Mutating a nanobody against a Bacillus YpoC-like protein

Our target is a YpoC-like domain-containing protein from Bacillus: MNLSKPWLEEDKYIPQLLQEWKSLEIEIKTLFANRQNDAVLLPMKQGIDLLIRFVFWSNKLPVVKLEEADIDGLLIKPVNFMERIQFLMLRPNLYPSFRQLTELFSEQEKQYSKYLAIEETKRKK

Our starting binder is this nanobody, numbered sequentially along its chain: DVQLQESGGGLVQAGGSLRLSCAASGSISSFEVMGWWRQAPGKEREFVARIDDDGITELADSVKGRFTISIDSAENTLALQMNRLKPEDTAVYYCFAANDSLYWGQGTQVTVSS

Computed backbone of the complex, before any changes:
Amino acid sequence: MNLSKPWLEEDKYIPQLLQEWKSLEIEIKTLFANRQNDAVLLPMKQGIDLLIRFVFWSNKLPVVKLEEADIDGLLIKPVNFMERIQFLMLRPNLYPSFRQLTELFSEQEKQYSKYLAIEETKRKK
Amino acid sequence: DVQLQESGGGLVQAGGSLRLSCAASGSISSFEVMGWWRQAPGKEREFVARIDDDGITELADSVKGRFTISIDSAENTLALQMNRLKPEDTAVYYCFAANDSLYWGQGTQVTVSS
Repeated sequence: MNLSKPWLEEDKYIPQLLQEWKSLEIEIKTLFANRQNDAVLLPMKQGIDLLIRFVFWSNKLPVVKLEEADIDGLLIKPVNFMERIQFLMLRPNLYPSFRQLTELFSEQEKQYSKYLAIEETKRKK
Repeated sequence: DVQLQESGGGLVQAGGSLRLSCAASGSISSFEVMGWWRQAPGKEREFVARIDDDGITELADSVKGRFTISIDSAENTLALQMNRLKPEDTAVYYCFAANDSLYWGQGTQVTVSS
């Protein structure tokens, strides 16, 4: 057993990841509300990393390179994920980047929850 | 520059069996994970099975006890043994493999008649 592979137990680790995101989201909202735009850089980078892990782990995969071909192959992902994640990574301390990050998390949660619900109904025959 | 090619699909009667294979153009030992997803007509793709480089497997609940995933190192192939097939298993089955990059096959059709 390789315990360094959390993507093998994504159903255990995705909920923990989402709790960590909820804490970061509150922190980032507070920093922007106080106009501390330079201070948002680190928590925004952390949030982007959490989002990337969330997307790949939802697909039962380890994080791979963020190349267009690799992203296009993912089945459970936000619409236009590659373009939107690149926007975030270019200027992470902008408020529009934070809004985009929040939207991406919400979209991924919806897609992942839909997948889980479908799988649960298939367990019964 | 890895290419994946599925084979072994076809038409089978309900209750029957099929064995899918996925051949890789490069060494299969270079991948951290390999597996299968499937897509039925008009449906979203769904996870079927995966196996990592330590041999740890996961199968979707809907196929547990009927499907087995394995790696044949001698043949350099990934295999999916599908037993007790149901009409609900009808789909295009896609092989995938990942290391630093993600690769997909073109898919192979499995049709289970009732």

The structures here are computed, and every binding outcome is inferred from them, never measured.

Step 1. We change the binder's Asp53 to Asn, Asp100 to Glu and Ser101 to Arg. On the target, Asp53 forms a salt bridge with Lys5, Asp100 rests against Lys65 with a backbone hydrogen bond, and Ser101 grazes Val64 and Asp70. Once this variant is adopted, the binder is predicted to bind more tightly, and it becomes our template, the best design so far. Asn53 hydrogen-bonds to Lys5, while Glu100 and Arg101 form salt bridges with Lys65 and Asp70 respectively. Longer charged side chains plausibly reach these partners better, though the mutations share the credit.

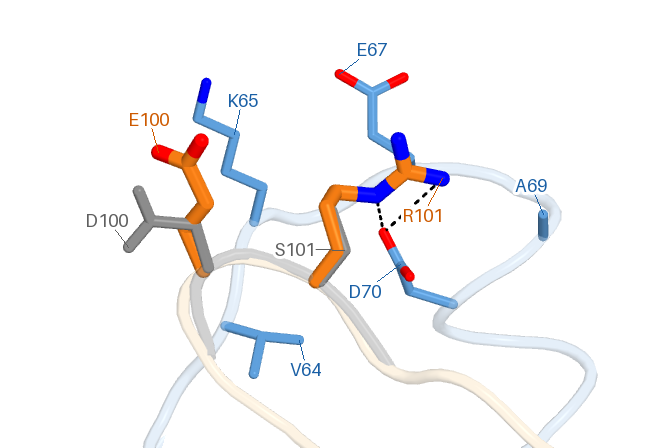
Ser101 to Arg and Asp100 to Glu, with old side chains gray, new ones orange, and target residues, including Lys65 and Asp70, blue. In every panel, a dashed line is a polar contact in that particular model; the description keeps to bonds found in a majority of the models.

Step 2. Next come Asp52 to Thr, Glu100 to Asp and Arg101 to Ser, replacing residues that pair with target Lys5, Lys65 and Asp70 respectively. The prediction classifies this mutant as affinity-reducing, so the template stays. Thr52 meets target Leu8, but those salt bridges disappear, which probably explains the decline.

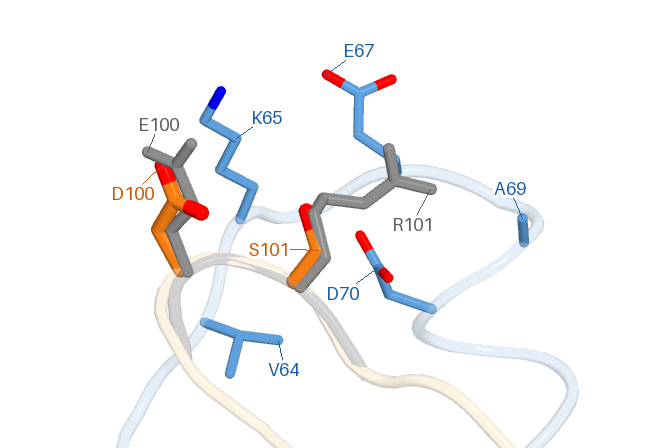
Arg101 to Ser and Glu100 to Asp, beside target Lys65, Glu67 and Asp70.

Step 3. Now we try Asp52 to Gly alone, again replacing a partner of target Lys5. Under this mutation, the predicted interface becomes far weaker. No reliable binding pose emerges, so we have no new contacts to read. Perhaps having no side chain at all leaves the CDR2 loop too flexible.

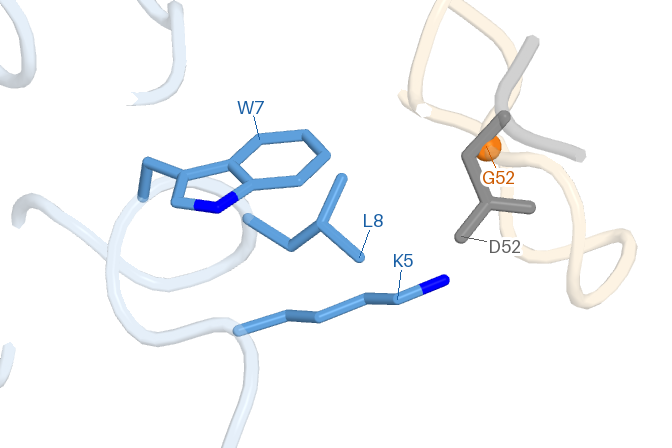
Asp52 to Gly, near target Lys5, Trp7 and Leu8.

Step 4. We combine Asp52 to Thr, Asp54 to Glu and Asn99 to Arg. Both aspartates pair with target Lys5, and Asn99 only brushes target Val64. With these adopted, the binder is expected to bind more tightly, and this is our new template. Thr52 lies against target Leu8, Glu54 keeps the salt bridge, and Arg99 remains peripheral. Elsewhere, binder Leu102 gains target Leu74, while Asn53 loses its hydrogen bond. Threonine may add useful packing while glutamate satisfies the lysine, but we cannot separate the contributions.

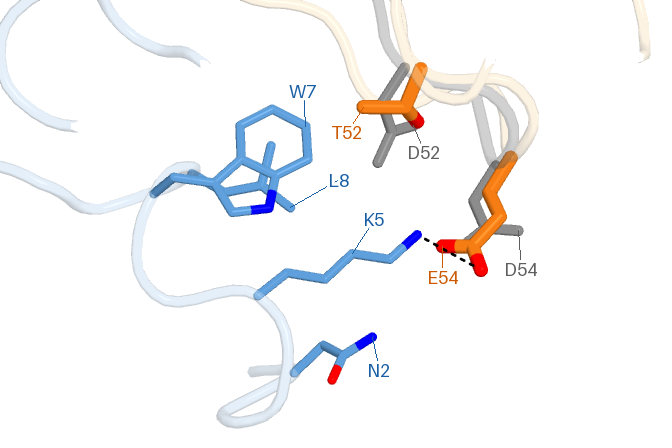
Asp52 to Thr and Asp54 to Glu, with target Lys5, Trp7 and Leu8.

Step 5. Ile28 to Val shortens a CDR1 residue that has no lasting contact with the target. This mutant's computed classification is affinity-neutral, and we keep Ile28. Valine makes no steady contact either, which probably explains the indifference.

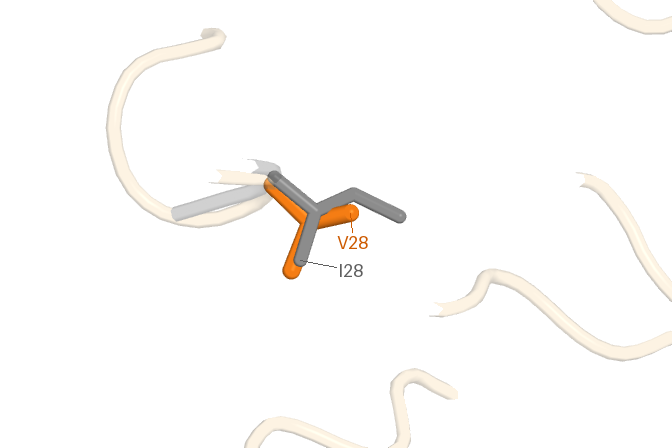
Ile28 to Val, with no target residue close enough to draw.

Step 6. Here we make Glu32 to Val, Arg50 to Lys and Glu100 to Gln. Glu32 leans on target Trp7 and Pro62, Arg50 hydrogen-bonds to the target backbone at Trp7, Leu8 and Lys60, and Glu100 bonds backbone to backbone with Lys65. Under these mutations, the modelled interface becomes much weaker, with no dependable pose. Lysine may be unable to reproduce arginine's spread of hydrogen bonds, although either other mutation could matter.

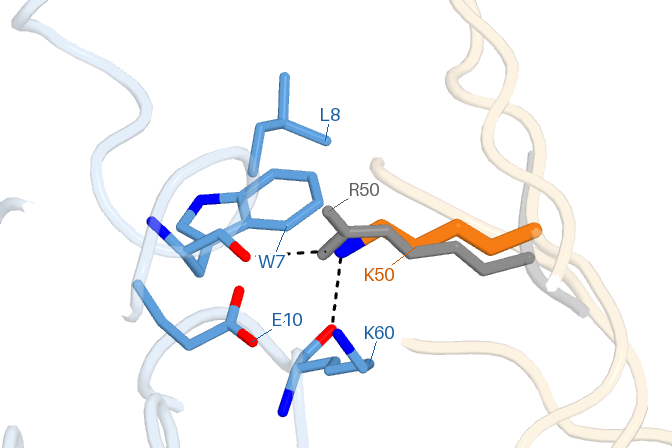
Arg50 to Lys, among target Trp7, Leu8, Glu10 and Lys60.

Step 7. Phe96 to Leu alters a CDR3 residue that sits against target Leu61. Once leucine is in place, the binder is predicted to hold the target more tightly, and we carry it into the template. Leu96 still touches Leu61. Binder Trp37 shifts from target Asn59 and Leu75 onto Leu61, and binder Leu102 gains target Phe56 and Val64. This single mutation earns the credit, probably because removing the bulky ring lets its neighbors settle onto the hydrophobic patch.

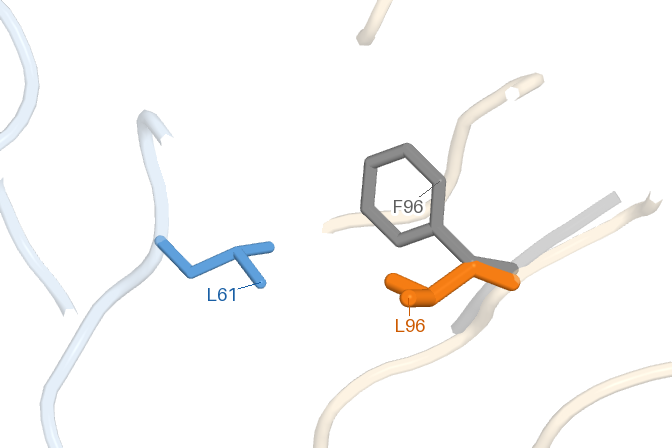
Phe96 to Leu, beside target Leu61.

Step 8. Glu32 to Tyr replaces a residue that now pairs with target Lys5 as well as touching Trp7 and Pro62. The mutant is classified as strongly affinity-reducing in the prediction, and it cannot be placed reliably. Lost charge, added bulk or both could be responsible.

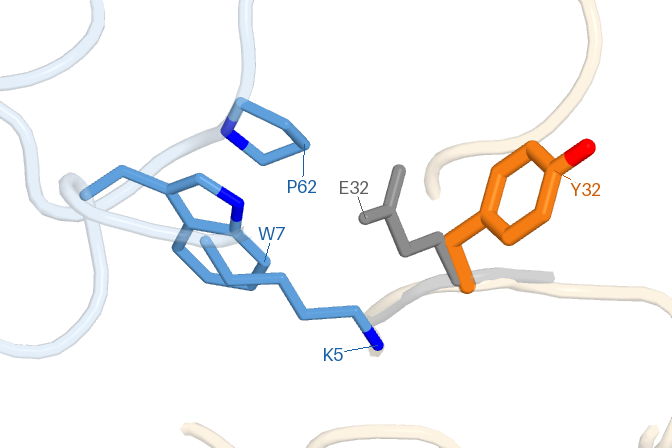
Glu32 to Tyr, overlaid on the template's pose near target Lys5, Trp7 and Pro62.

Step 9. We try Arg50 to Lys, Leu96 to Val and Leu102 to Asn. Arg50 bonds to the target backbone at Leu8 and Lys60, Leu96 touches Leu61, and Leu102 nestles among target Phe56, Leu61, Val64, Asp70 and Leu74. Under this combination, the interface is expected to become far weaker. No convincing pose remains. A polar amide seems ill suited to that largely oily pocket, but its effect is not isolated.

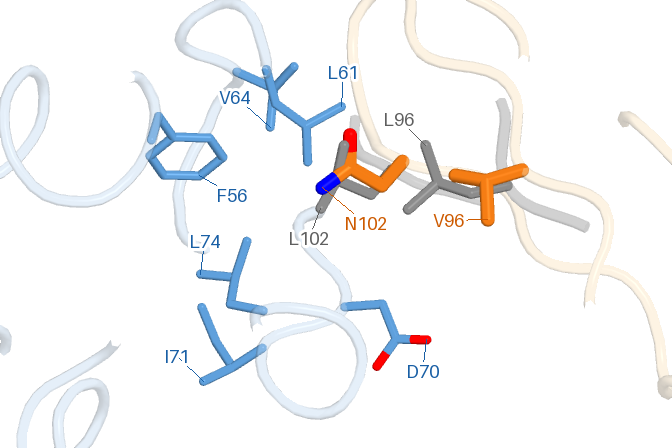
Leu102 to Asn and Leu96 to Val, with target Phe56, Leu61, Val64 and Leu74.

Step 10. Leu96 to Phe, Glu100 to Asp and Arg101 to Ser restore starting residues at positions contacting target Leu61, Lys65 and Asp70 respectively. With these adopted, the binder is predicted to bind much more loosely. Asp100 loses the backbone hydrogen bond, and Ser101 trades the salt bridge for a bond to the backbone of target Glu68. The packing gained in step 7 also reverses, so both polar and hydrophobic losses probably contribute.

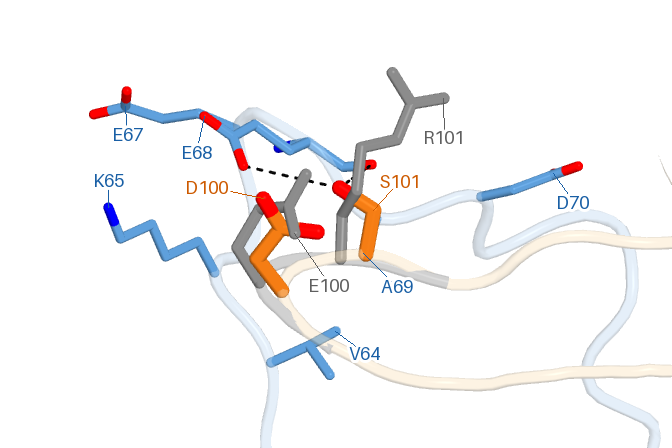
Arg101 to Ser and Glu100 to Asp, near target Lys65, Glu68 and Asp70.

Step 11. Now take Glu32 to Leu, Glu54 to Gln and Leu102 to Thr. Both glutamates pair with target Lys5, while Leu102 fills the pocket. The computed classification is sharply affinity-reducing, and the pose is uncertain. Removing the lysine's acidic partners and underfilling the pocket are both plausible causes.

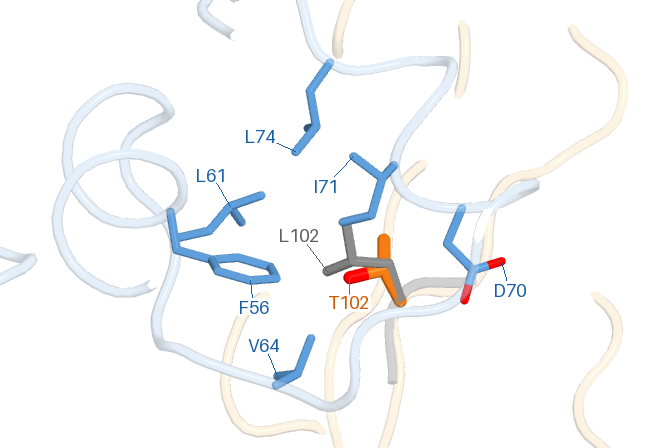
Leu102 to Thr, overlaid on the template's pose among target Phe56, Leu61, Val64 and Leu74.

Step 12. We make Ile56 to Leu, Arg101 to Gly and Leu102 to Phe. Ile56 skims target Leu8, Arg101 touches target Glu67 and pairs with Asp70, and Leu102 occupies the pocket. Under these mutations, the predicted interface becomes much weaker. Leu56 stays marginal and Gly101 hardly reaches the target, yet Phe102 keeps the pocket contacts and adds target Ala69, Ile71 and a backbone bond with Glu68. Those additions may fail to repay the lost salt bridge and a looser loop.

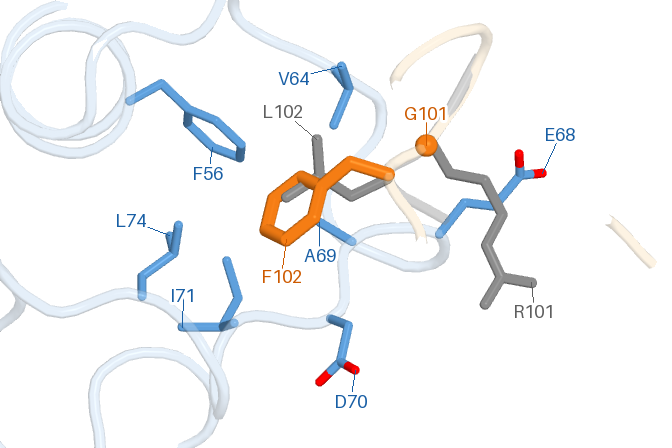
Leu102 to Phe and Arg101 to Gly, with target Phe56, Glu68, Asp70 and Ile71.

Step 13. Glu54 to Trp, Arg101 to Asn and Leu102 to Met replace partners of target Lys5, Asp70 and the pocket, respectively. Once they are introduced, the binder is expected to bind far more loosely. We get no trustworthy pose. Methionine is still hydrophobic, so the missing charges are reasonable suspects, though shape may matter too.

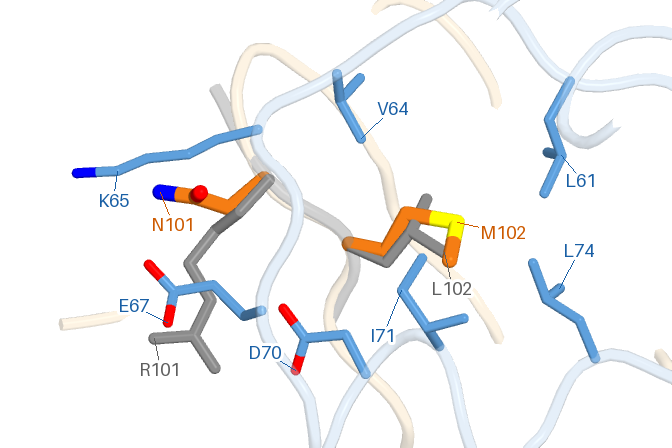
Leu102 to Met and Arg101 to Asn, overlaid on the template's pose by target Leu61, Glu67 and Asp70.

Step 14. Consider Ile56 to Met, Glu100 to Gln and Leu102 to Gln. Ile56 grazes target Leu8, Glu100 bonds to the backbone of target Lys65, and Leu102 sits in the pocket. The prediction classes this mutant as strongly affinity-reducing, without a settled pose. Polarity in the pocket is again a possible, unisolated cause.

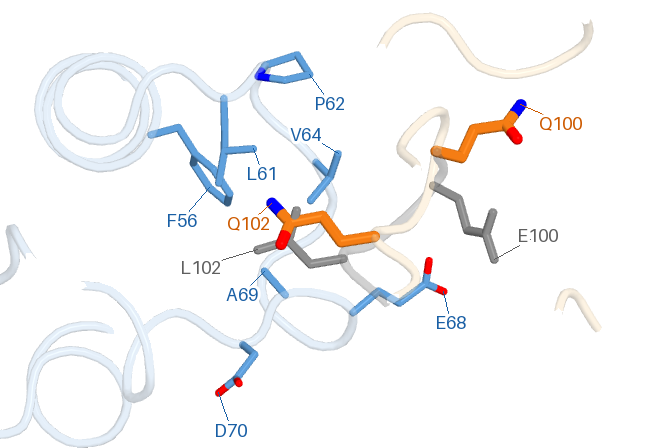
Leu102 to Gln and Glu100 to Gln, near target Phe56, Leu61, Val64 and Asp70.

Step 15. We change Glu32 to Pro, Val33 to Pro and Glu100 to Asp. The first two cover target Trp7 and Pro62, with Glu32 also engaging Lys5, while Glu100 holds the Lys65 backbone. Under these changes, the modelled interface becomes far weaker. The binder's placement is unresolved; adjacent prolines may distort CDR1, besides removing a charge.

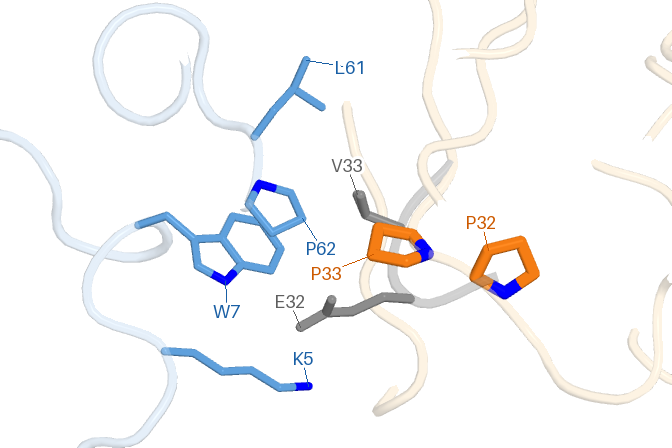
Val33 to Pro and Glu32 to Pro, overlaid on the template's pose beside target Lys5, Trp7 and Pro62.

Step 16. Ile56 to Leu, Arg101 to Trp and Leu102 to Phe alter the light touch on target Leu8, the partner of target Asp70 and the pocket residue. With this variant adopted, the binder is predicted to bind much more loosely. No clear pose emerges. Neighboring aromatic rings may crowd the loop, and tryptophan cannot replace arginine's charge.

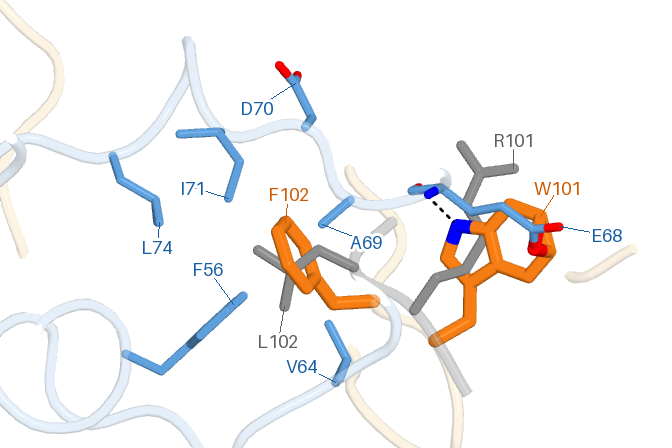
Leu102 to Phe and Arg101 to Trp, with target Phe56, Val64, Asp70 and Leu74.

The best design is the template from step 7, predicted to bind far better than the start. It carries Asp52 to Thr, Asp53 to Asn, Asp54 to Glu, Phe96 to Leu, Asn99 to Arg, Asp100 to Glu and Ser101 to Arg: DVQLQESGGGLVQAGGSLRLSCAASGSISSFEVMGWWRQAPGKEREFVARITNEGITELADSVKGRFTISIDSAENTLALQMNRLKPEDTAVYYCLAARERLYWGQGTQVTVSS

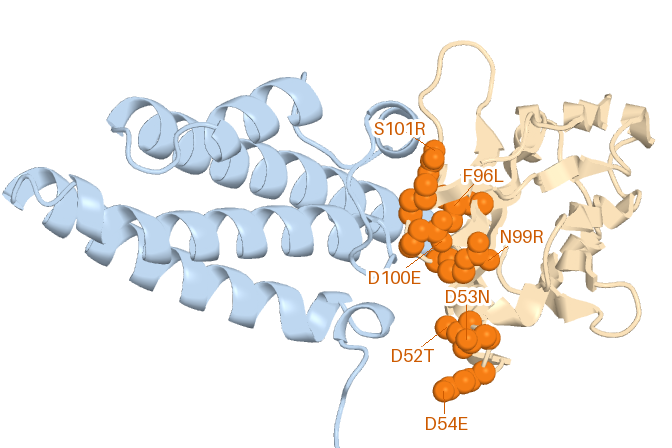
The final complex, with the target pale blue, the binder pale orange and side chains that differ from the start as orange spheres.

So what does this target want? The predictions favor medium-sized hydrophobic side chains, the leucines at binder positions 96 and 102, on the patch around target Leu61. Beside them, they favor a positive Arg101 facing target Asp70, and Glu100, whose lasting bond to target Lys65 runs through the backbone. Around target Lys5, Trp7 and Leu8, they favor acidic Glu32 and Glu54, compact Val33 and Thr52 for packing, and Arg50 for hydrogen bonds to the target backbone. The binder's Glu46, Glu58 and Asp61 also pair with target Lys122, Lys60 and Arg123, though no step tests them.

The predictions argue directly against glycine at binder position 52 and tyrosine at 32, and prefer leucine to phenylalanine at 96. Less certainly, because these mutations come in groups, they discourage lysine at 50, prolines at 32 and 33, losing the charge at 101, and replacing Leu102.